Student: The target is a Lar family restriction alleviation protein from Serratia: MANSELKPCPFCGGKSTPPENVALYYNPQVWETRCKKCQLIMRGKTKKSLIEAWNRRTSDNEAHHEE

The starting antibody Fv is: VH: QVQLVQSGAEVKKPGSSVKVSCKASGGTFGNDAISWVRQAPGQGLEWMGWINPYDGNTNYAQKFQGRVIITADESSNTAYMELNSLKSEDTAVYYCAKQLYIEDDDIYTYYPGLGGIWGQGTMVTVSS VL: DIVLTQTPLSLPVSLGDQASISCRSSQSVLNFFGDYLLHWYLQKPGQSPKLLIYKVSNRFSGVPDRFSGSGSGTDFTLKISRVEAEDLGVYFCSQLDLDGQVTFGAGTKLELK

Structure prediction before any mutation:
């Protein structure tokens, strides 16, 4: 997809929903994305902070995972 | 505080079906996933599947694929688990559990396997 | 499929004892955050399971600090520094795999000698 702002799900690698502003039950200015495969859900106050949190990876942050 | 209240005990014959309900009381499910877990007498816990009531997506344990149907009705704050083609080994207490979130730096993360609020359980006995 | 093997299956104790319960996973499941989604639950007689520890080592709200969890890879441990009567029951470990499947261990019964 052109200009996909979200990496694959940080838990399972599945596809996610686009970041959406959700209201009503949590906060009128709450942003949400969820994994369509494992149903990991993240919510944040801004779209930017949500995207940053969802995209954070151990390998992206100098993860020292050994096989 | 939200409580999960399940339907009453059931006695069923082999080959029939059962549908157990799980209603949120004192609040709503919100967008949280609802899992179903069973426990045969004297045995451990066995995950059956979950539903996200927001979009209707489900994930079933491989063992129950084809026999279990998990549904939700947002308007009534109720989730359902239907198990078909019952056998005596399906005799168990069936639990529903509501997904919990973990807050970190104003980000709320909801893990589907993390059940914090559990229903009281529903005994289903399958016998001839 | 992940298999979680708990040892021991029965752990007789006296009140005040230290207790240690093992959960071994058939596969290492490290998510892209660098976390293991390995959780511990306690089921007291006649009750539903209750969450104790999430993500290996984090105590859930209201859980006393005598409970601690540790581990990585395939080996995980729950410790109780001084067993109290309200700690008796069956302990289960649980893990979510990368296909969204949830697995429980068979349980460890903590009981009085």
């Amino acid at each position: 997809m052109a200009n996909s702002e979200l990496k694959p799900c940080p838990f399972c690698g599945g596809k996610s929903t686009p970041p959406e502003n959700v209201a009503l039950y949590y906060n009128p200015q709450v942003w949400e994305t969820r994994c369509k495969k494992c149903q990991l859900i993240m919510r944040g106050k801004t779209k930017k902070s949500l995207i940053e949190a969802w995209n954070r990876r151990t390998s992206d942050n100098e993860a020292h995972h050994e096989e | 505080q939200v409580q999960l209240v399940q339907s009453g005990a059931e006695v069923k014959k082999p080959g029939s079906s059962v549908k157990v309900s799980c209603k949120a009381s004192g609040g709503t499910f919100g967008n949280d996933a609802i899992s179903w877990v069973r426990q045969a007498p004297g045995q451990g816990l066995e995950w059956m599947g979950w539903i996200n009531p927001y979009d209707g997506n489900t994930n079933y344990a491989q063992k129950f694929q084809g026999r279990v149907i998990i549904t939700a009705d947002e308007s009534s704050n109720t989730a359902y688990m239907e198990l078909n083609s019952l056998k005596s080994e399906d005799t168990a207490v069936y639990y529903c559990a509501k997904q919990l979130y973990i807050e970190d730096d104003d980000i709320y993360t909801y893990y589907p396997g993390l059940g914090g609020i559990w229903g009281q359980g529903t005994m289903v006995t399958v016998s001839s | 499929d992940i298999v979680l093997t708990q040892t021991p299956l029965s752990l007789p104790v006296s009140l005040g004892d230290q207790a240690s319960i093992s959960c071994r996973s058939s596969q290492s499941v490290l998510n892209f955050f660098g976390d293991y989604l390995l959780h511990w639950y306690l089921q007291k007689p006649g009750q539903s399971p209750k969450l104790l520890i999430y993500k290996v080592s984090n105590r859930f709200s209201g859980v006393p600090d005598r409970f601690s969890g540790s581990g990585s890879g395939t080996d995980f441990t729950l410790k109780i520094s001084r067993v109290e009567a309200e700690d008796l029951g069956v302990y289960f470990c649980s893990q979510l795999d990368l296909d969204g499947q949830v697995t429980f261990g068979a349980g460890t019964k903590l009981e009085l000698k």

Tutor: Every structure and binding outcome here is a prediction, with nothing measured.

Student: Numbering each chain sequentially, what does VH D106G with VL F33R do?

Tutor: VH Asp106 grazes the target's Arg43 to Lys45, while VL Phe33 lies against its Pro10 and Met42. The pair is expected to help and becomes the reference. VH Gly106 remains peripheral. VL Arg33 keeps Pro10 and hydrogen-bonds to the target's Ala53 backbone, which may outweigh repulsion from nearby Arg56, though neither edit is isolated.

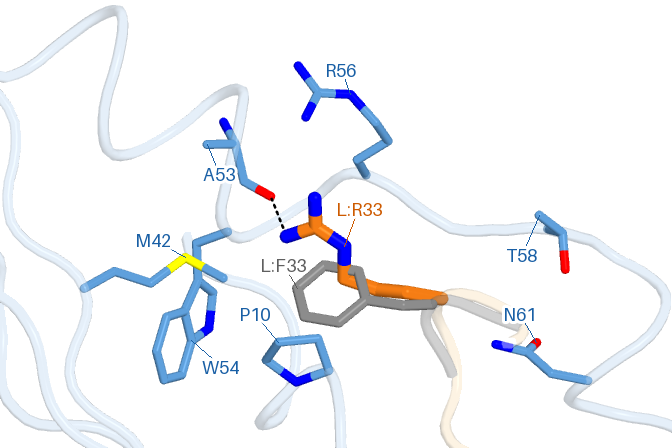
VL F33R near Pro10, Met42, Ala53 and Arg56, with the old side chain gray, the new orange and target residues blue. Here and below, any dashes link polar atoms that lie close in one sampled model; some don't hold up in repeat predictions, and the text doesn't count them.

Student: What about VH T109M/VL D97F?

Tutor: VH Thr109 rests on the target's Met42; VL Asp97 has no stable partner. This variant is expected to hurt. VH Met109 keeps Met42 and VL Phe97 finds nothing, but VL Leu98 and Asp99 lose their bonds to the target's Lys37, perhaps because their loop is disturbed.

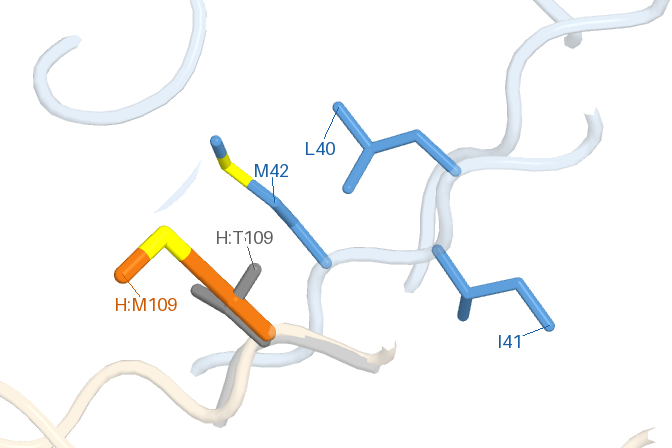
VH T109M beside target Leu40, Ile41 and Met42.

Student: And VH T109V/Y111S with VL R33F?

Tutor: These replace the threonine on Met42, a tyrosine without lasting contacts, and the arginine bonded to Ala53. They are expected to hurt badly. VH Val109 adds the target's Leu40, which VH Ser111 only brushes. VL Phe33 cannot make arginine's side-chain hydrogen bond, a plausible part of the cost.

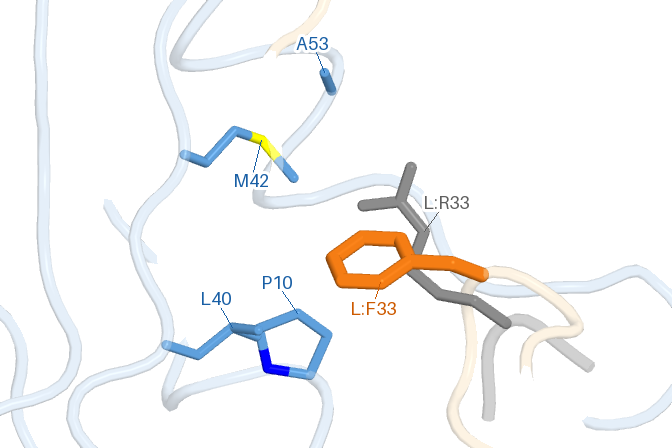
VL R33F near target Pro10, Met42 and Ala53, with the old binder overlaid on the new pose.

Student: How does VH Y110D/VL F32P fare?

Tutor: VH Tyr110 lies against the target's Ile41 and Arg43, and VL Phe32 pairs backbones with its Pro10. The edits are expected to hurt greatly, although VH Asp110 forms a salt bridge with Arg43. VL Pro32 has no backbone NH and loses the pairing; that or the missing tyrosine ring could be responsible.

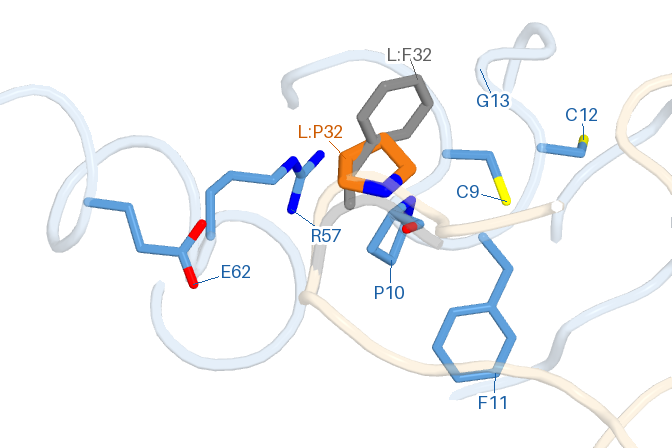
VL F32P beside target Pro10, Phe11, Cys12 and Gly13.

Student: Suppose we make VH N52H with VL L37V/L96F?

Tutor: VH Asn52 skims the target's Arg34 and Ile41, VL Leu37 packs against Phe11, and VL Leu96 grazes it. Little change is expected, so the reference stays. The pose shifts: VH His52 bonds to Arg43, VL Val37 keeps Phe11, and VL Phe96 packs against Phe11 and Cys38. Losing VL Leu98's bond to Lys37 may offset these gains.

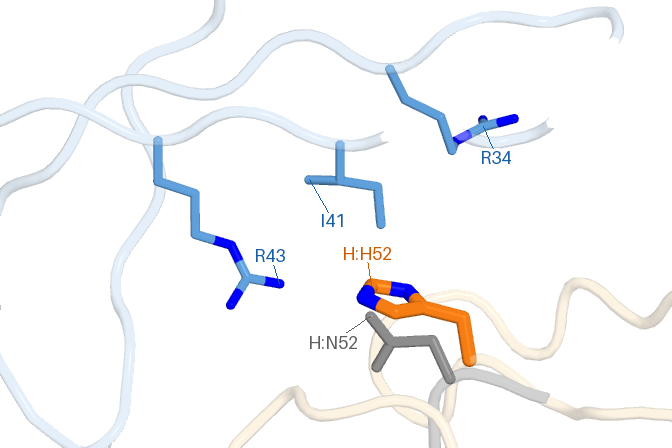
VH N52H among target Arg34, Ile41 and Arg43.

Student: What of VH Y54K/Q99R with VL Q27L?

Tutor: None of the old residues holds a steady contact. Together the edits are expected to help, and they carry forward into a new reference. VH Arg99 packs against the target's Gln39 and bonds to its backbone, while VL Leu27 meets His65 and Glu67 in the target's tail. VH Lys54 remains free. The longer arginine and the nonpolar leucine probably extend the interface, but their shares are unknown.

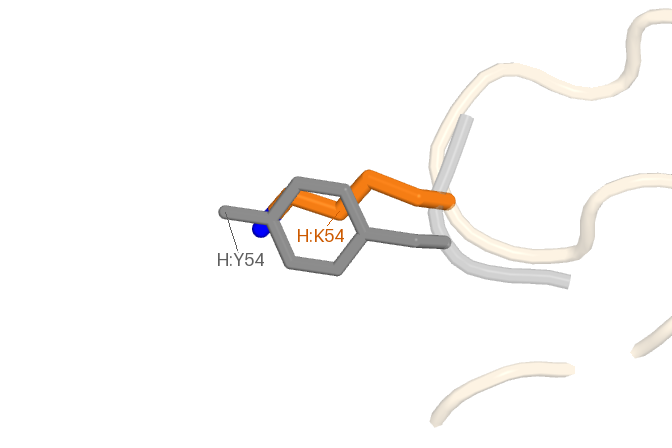
VH Y54K, with the old binder overlaid on the new pose and no target residue close enough to draw.

Student: Then VH W50E/VL N31L?

Tutor: VH Trp50 covers the target's Cys38 and Gln39, and VL Asn31 touches its Phe11. Changing both is expected to hurt. VH Glu50 retains only Gln39, and VL Leu31 leaves Phe11. Giving up a broad ring for a charge probably suits this uncharged patch poorly.

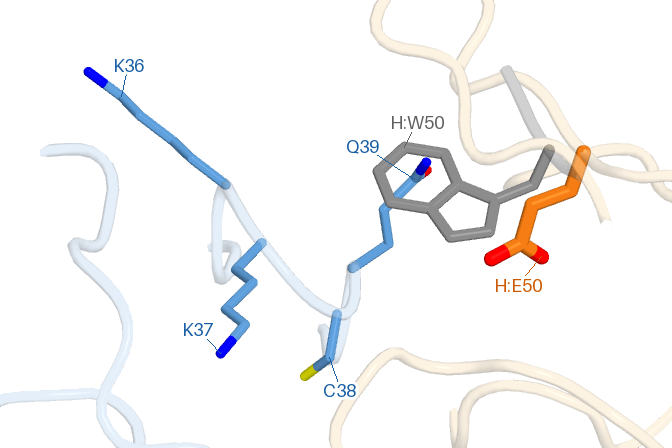
VH W50E beside target Lys37, Cys38 and Gln39.

Student: What happens with VL F32R/L98R?

Tutor: VL Phe32 now pairs backbones with the target's Pro10 and Thr58, and packs against Gly13, Arg57 and others. VL Leu98 bonds through its backbone to Lys37 and touches His65. The edits are expected neither to help nor to hurt, leaving the reference unchanged. Both arginines shed packing but keep the backbone bonds, which may matter more.

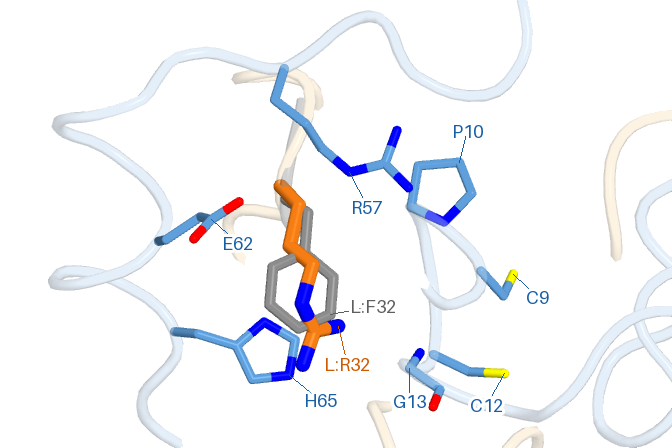
VL F32R near target Pro10, Gly13, Arg57 and Glu62.

Student: And VL F32G/D99S?

Tutor: These remove that same ring and VL Asp99's salt bridge to the target's Lys37. Predicted binding is about level, and the reference stands. VL Gly32 still pairs with Pro10 and Thr58, while VL Ser99 hardly reaches Lys37. Both ring and salt bridge seem dispensable here.

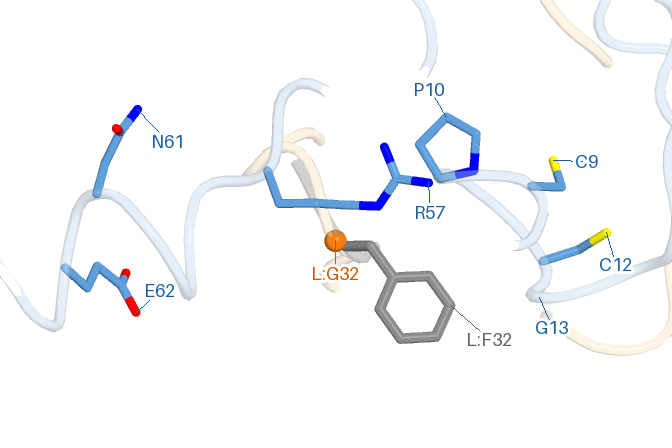
VL F32G near target Pro10, Gly13 and Arg57.

Student: How about VH W50F/I107D with VL L30I?

Tutor: Besides the tryptophan on Cys38 and Gln39, this alters VH Ile107, nestled against the target's Met42, Ser49 and Ala53, and VL Leu30, backbone-paired with His64. The combination is expected to hurt severely. VH Phe50 and VL Ile30 preserve their contacts, but VH Asp107 loses its packing. A carboxylate probably fits that largely nonpolar site badly.

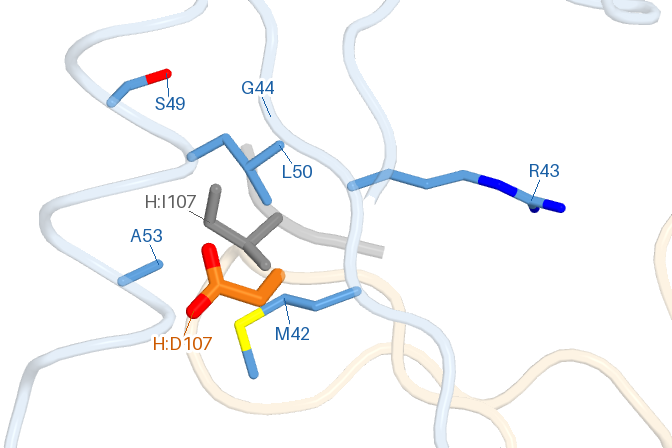
VH I107D near target Met42, Ser49 and Ala53.

Student: What do VH P112V and VL F32H/L98Y do?

Tutor: VH Pro112 sits against the target's Phe11, Cys38 and Leu40; the VL residues make the backbone bonds described earlier. Expect these to hurt a lot. VH Val112 touches only Gln39, and VL Tyr98 trades Lys37 and His65 for Phe11 and Cys12. VL His32 keeps its backbone pairing, so suspicion falls on the other edits.

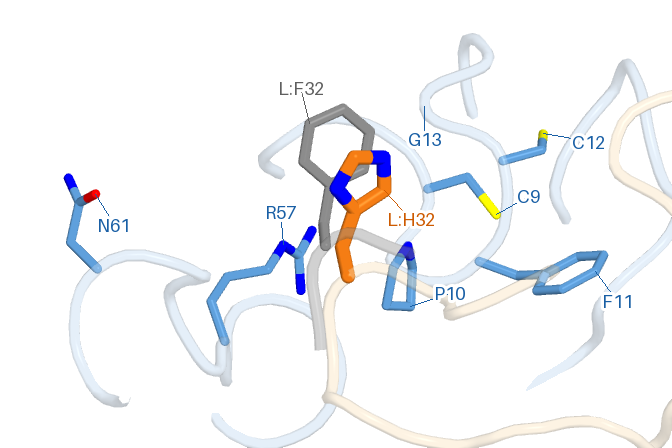
VL F32H near target Pro10, Phe11 and Arg57.

Student: And VH I107L/Y108F/Y110R?

Tutor: VH Ile107 packs against Met42 and the target's helix. VH Tyr108 and Tyr110 pair backbones with its Arg43 and Ile41, and Tyr110 also hydrogen-bonds to Arg43. This set is expected to hurt substantially. The pairing survives, but VH Leu107 leaves Met42 and VH Arg110 puts positive charge beside Arg43. Either could contribute, and since aspartate at VH 110 also came in a poor variant, charge may not be the whole story.

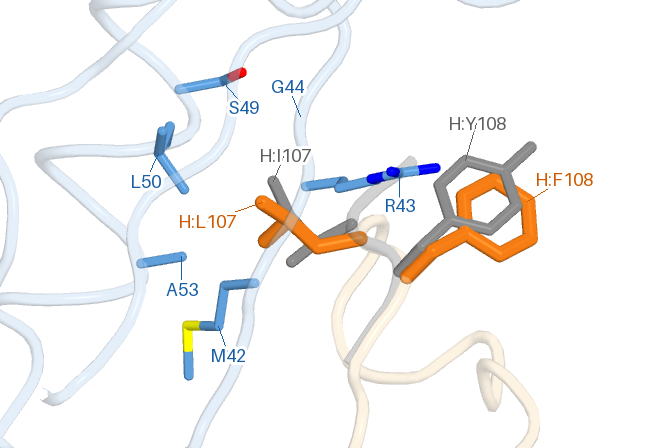
VH I107L/Y108F near target Met42, Arg43, Leu50 and Ala53.

Student: What about VH N31Y/P112F?

Tutor: VH Asn31's backbone bonds to the target's Arg43, and VH Pro112 occupies the Phe11 patch. The pair is expected to hurt heavily. VH Tyr31 swaps Arg43 for Leu24, and VH Phe112 retains only Cys38. As with valine, the replacement may lack proline's compact, rigid fit.

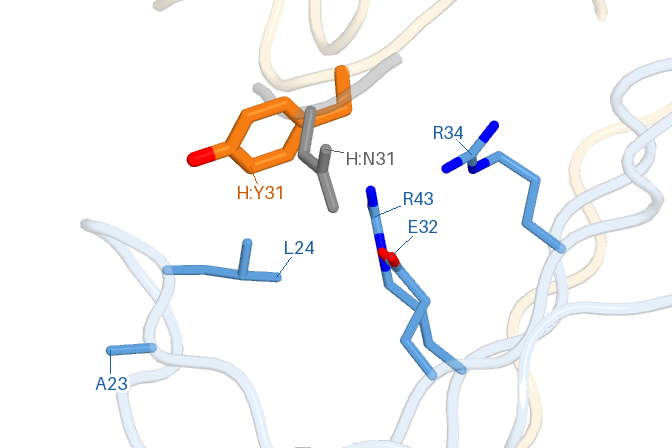
VH N31Y near target Leu24, Glu32 and Arg43.

Student: Take VH P112F with VL R33F/G100V.

Tutor: Alongside that proline, VL Arg33 bonds to the target's Ala53 and Arg56 backbones, and VL Gly100 just reaches Cys38. These edits are expected to hurt sharply. No reliable pose emerges, so contacts cannot explain it, though both phenylalanine edits appeared in earlier poor variants.

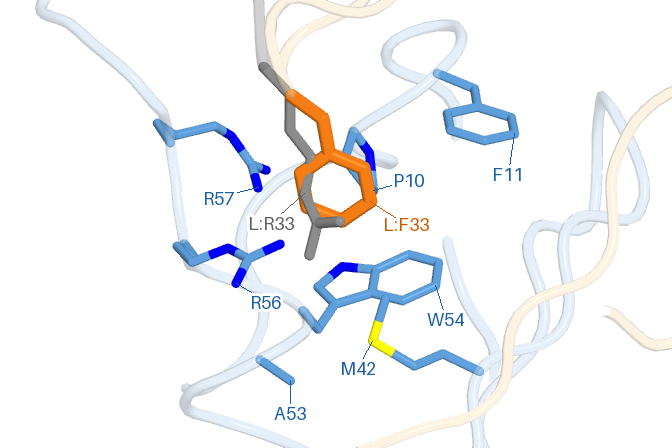
VL R33F with target Pro10, Phe11, Ala53 and Arg56.

Student: And VH N59Y/Y108P with VL F32S?

Tutor: VH Asn59 bonds to the target's Lys37 backbone, VH Tyr108 pairs with Arg43, and VL Phe32 with Pro10 and Thr58. The variant is expected to hurt a great deal. Its pose is too uncertain to read, but proline at VH 108 would remove a backbone NH that the pairing may need.

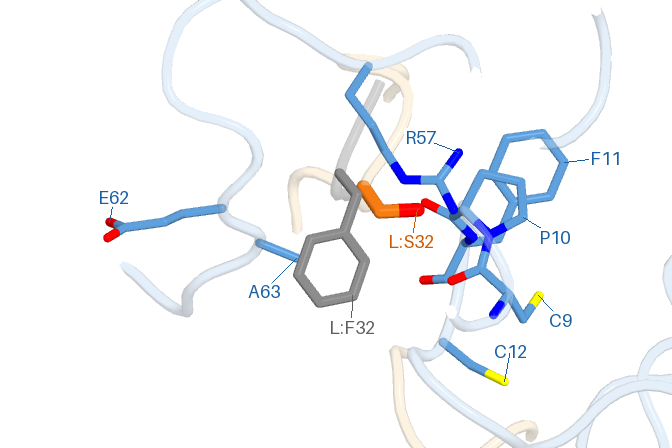
VL F32S near target Pro10 and Arg57, with the variant overlaid on the earlier design's pose.

Student: Which design comes out best?

Tutor: The one with VH Y54K/Q99R/D106G and VL Q27L/F33R, predicted to bind far better than the start, with a confidently modelled interface: VH: QVQLVQSGAEVKKPGSSVKVSCKASGGTFGNDAISWVRQAPGQGLEWMGWINPKDGNTNYAQKFQGRVIITADESSNTAYMELNSLKSEDTAVYYCAKRLYIEDDGIYTYYPGLGGIWGQGTMVTVSS VL: DIVLTQTPLSLPVSLGDQASISCRSSLSVLNFRGDYLLHWYLQKPGQSPKLLIYKVSNRFSGVPDRFSGSGSGTDFTLKISRVEAEDLGVYFCSQLDLDGQVTFGAGTKLELK

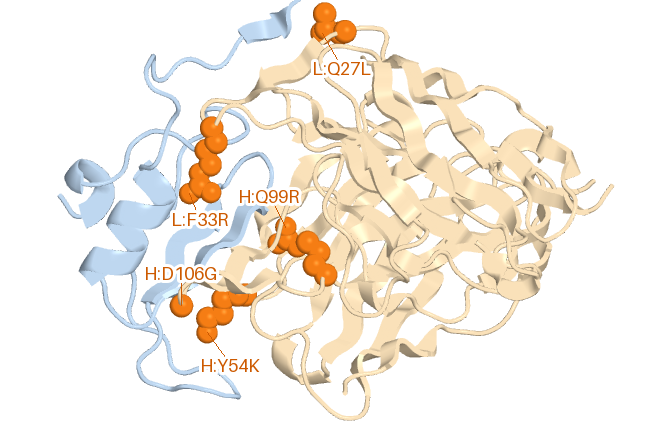
The final complex, target pale blue and binder pale orange, with side chains that differ from the start as orange spheres.

Student: So what does this target want?

Tutor: The predictions favor backbone pairing with its Ile41 and Arg43 through VH Tyr110 and Tyr108, flanked by nonpolar VH Ile107 at Met42 and Ala53. They favor compact VH Pro112 against Phe11 and Leu40, and broad VH Trp50 over Cys38 and Gln39. Arginines at VH 99 and VL 33 reach the target's backbone, and VL Leu27 meets its tail. VL 32 tolerates arginine or glycine, with backbone bonds intact.

They disfavor proline at VH 108 or VL 32, charge at VH 50, 107 or 110, replacing VH Pro112, and restoring VL Phe33. Since edits always came in groups, each single-position preference remains an inference.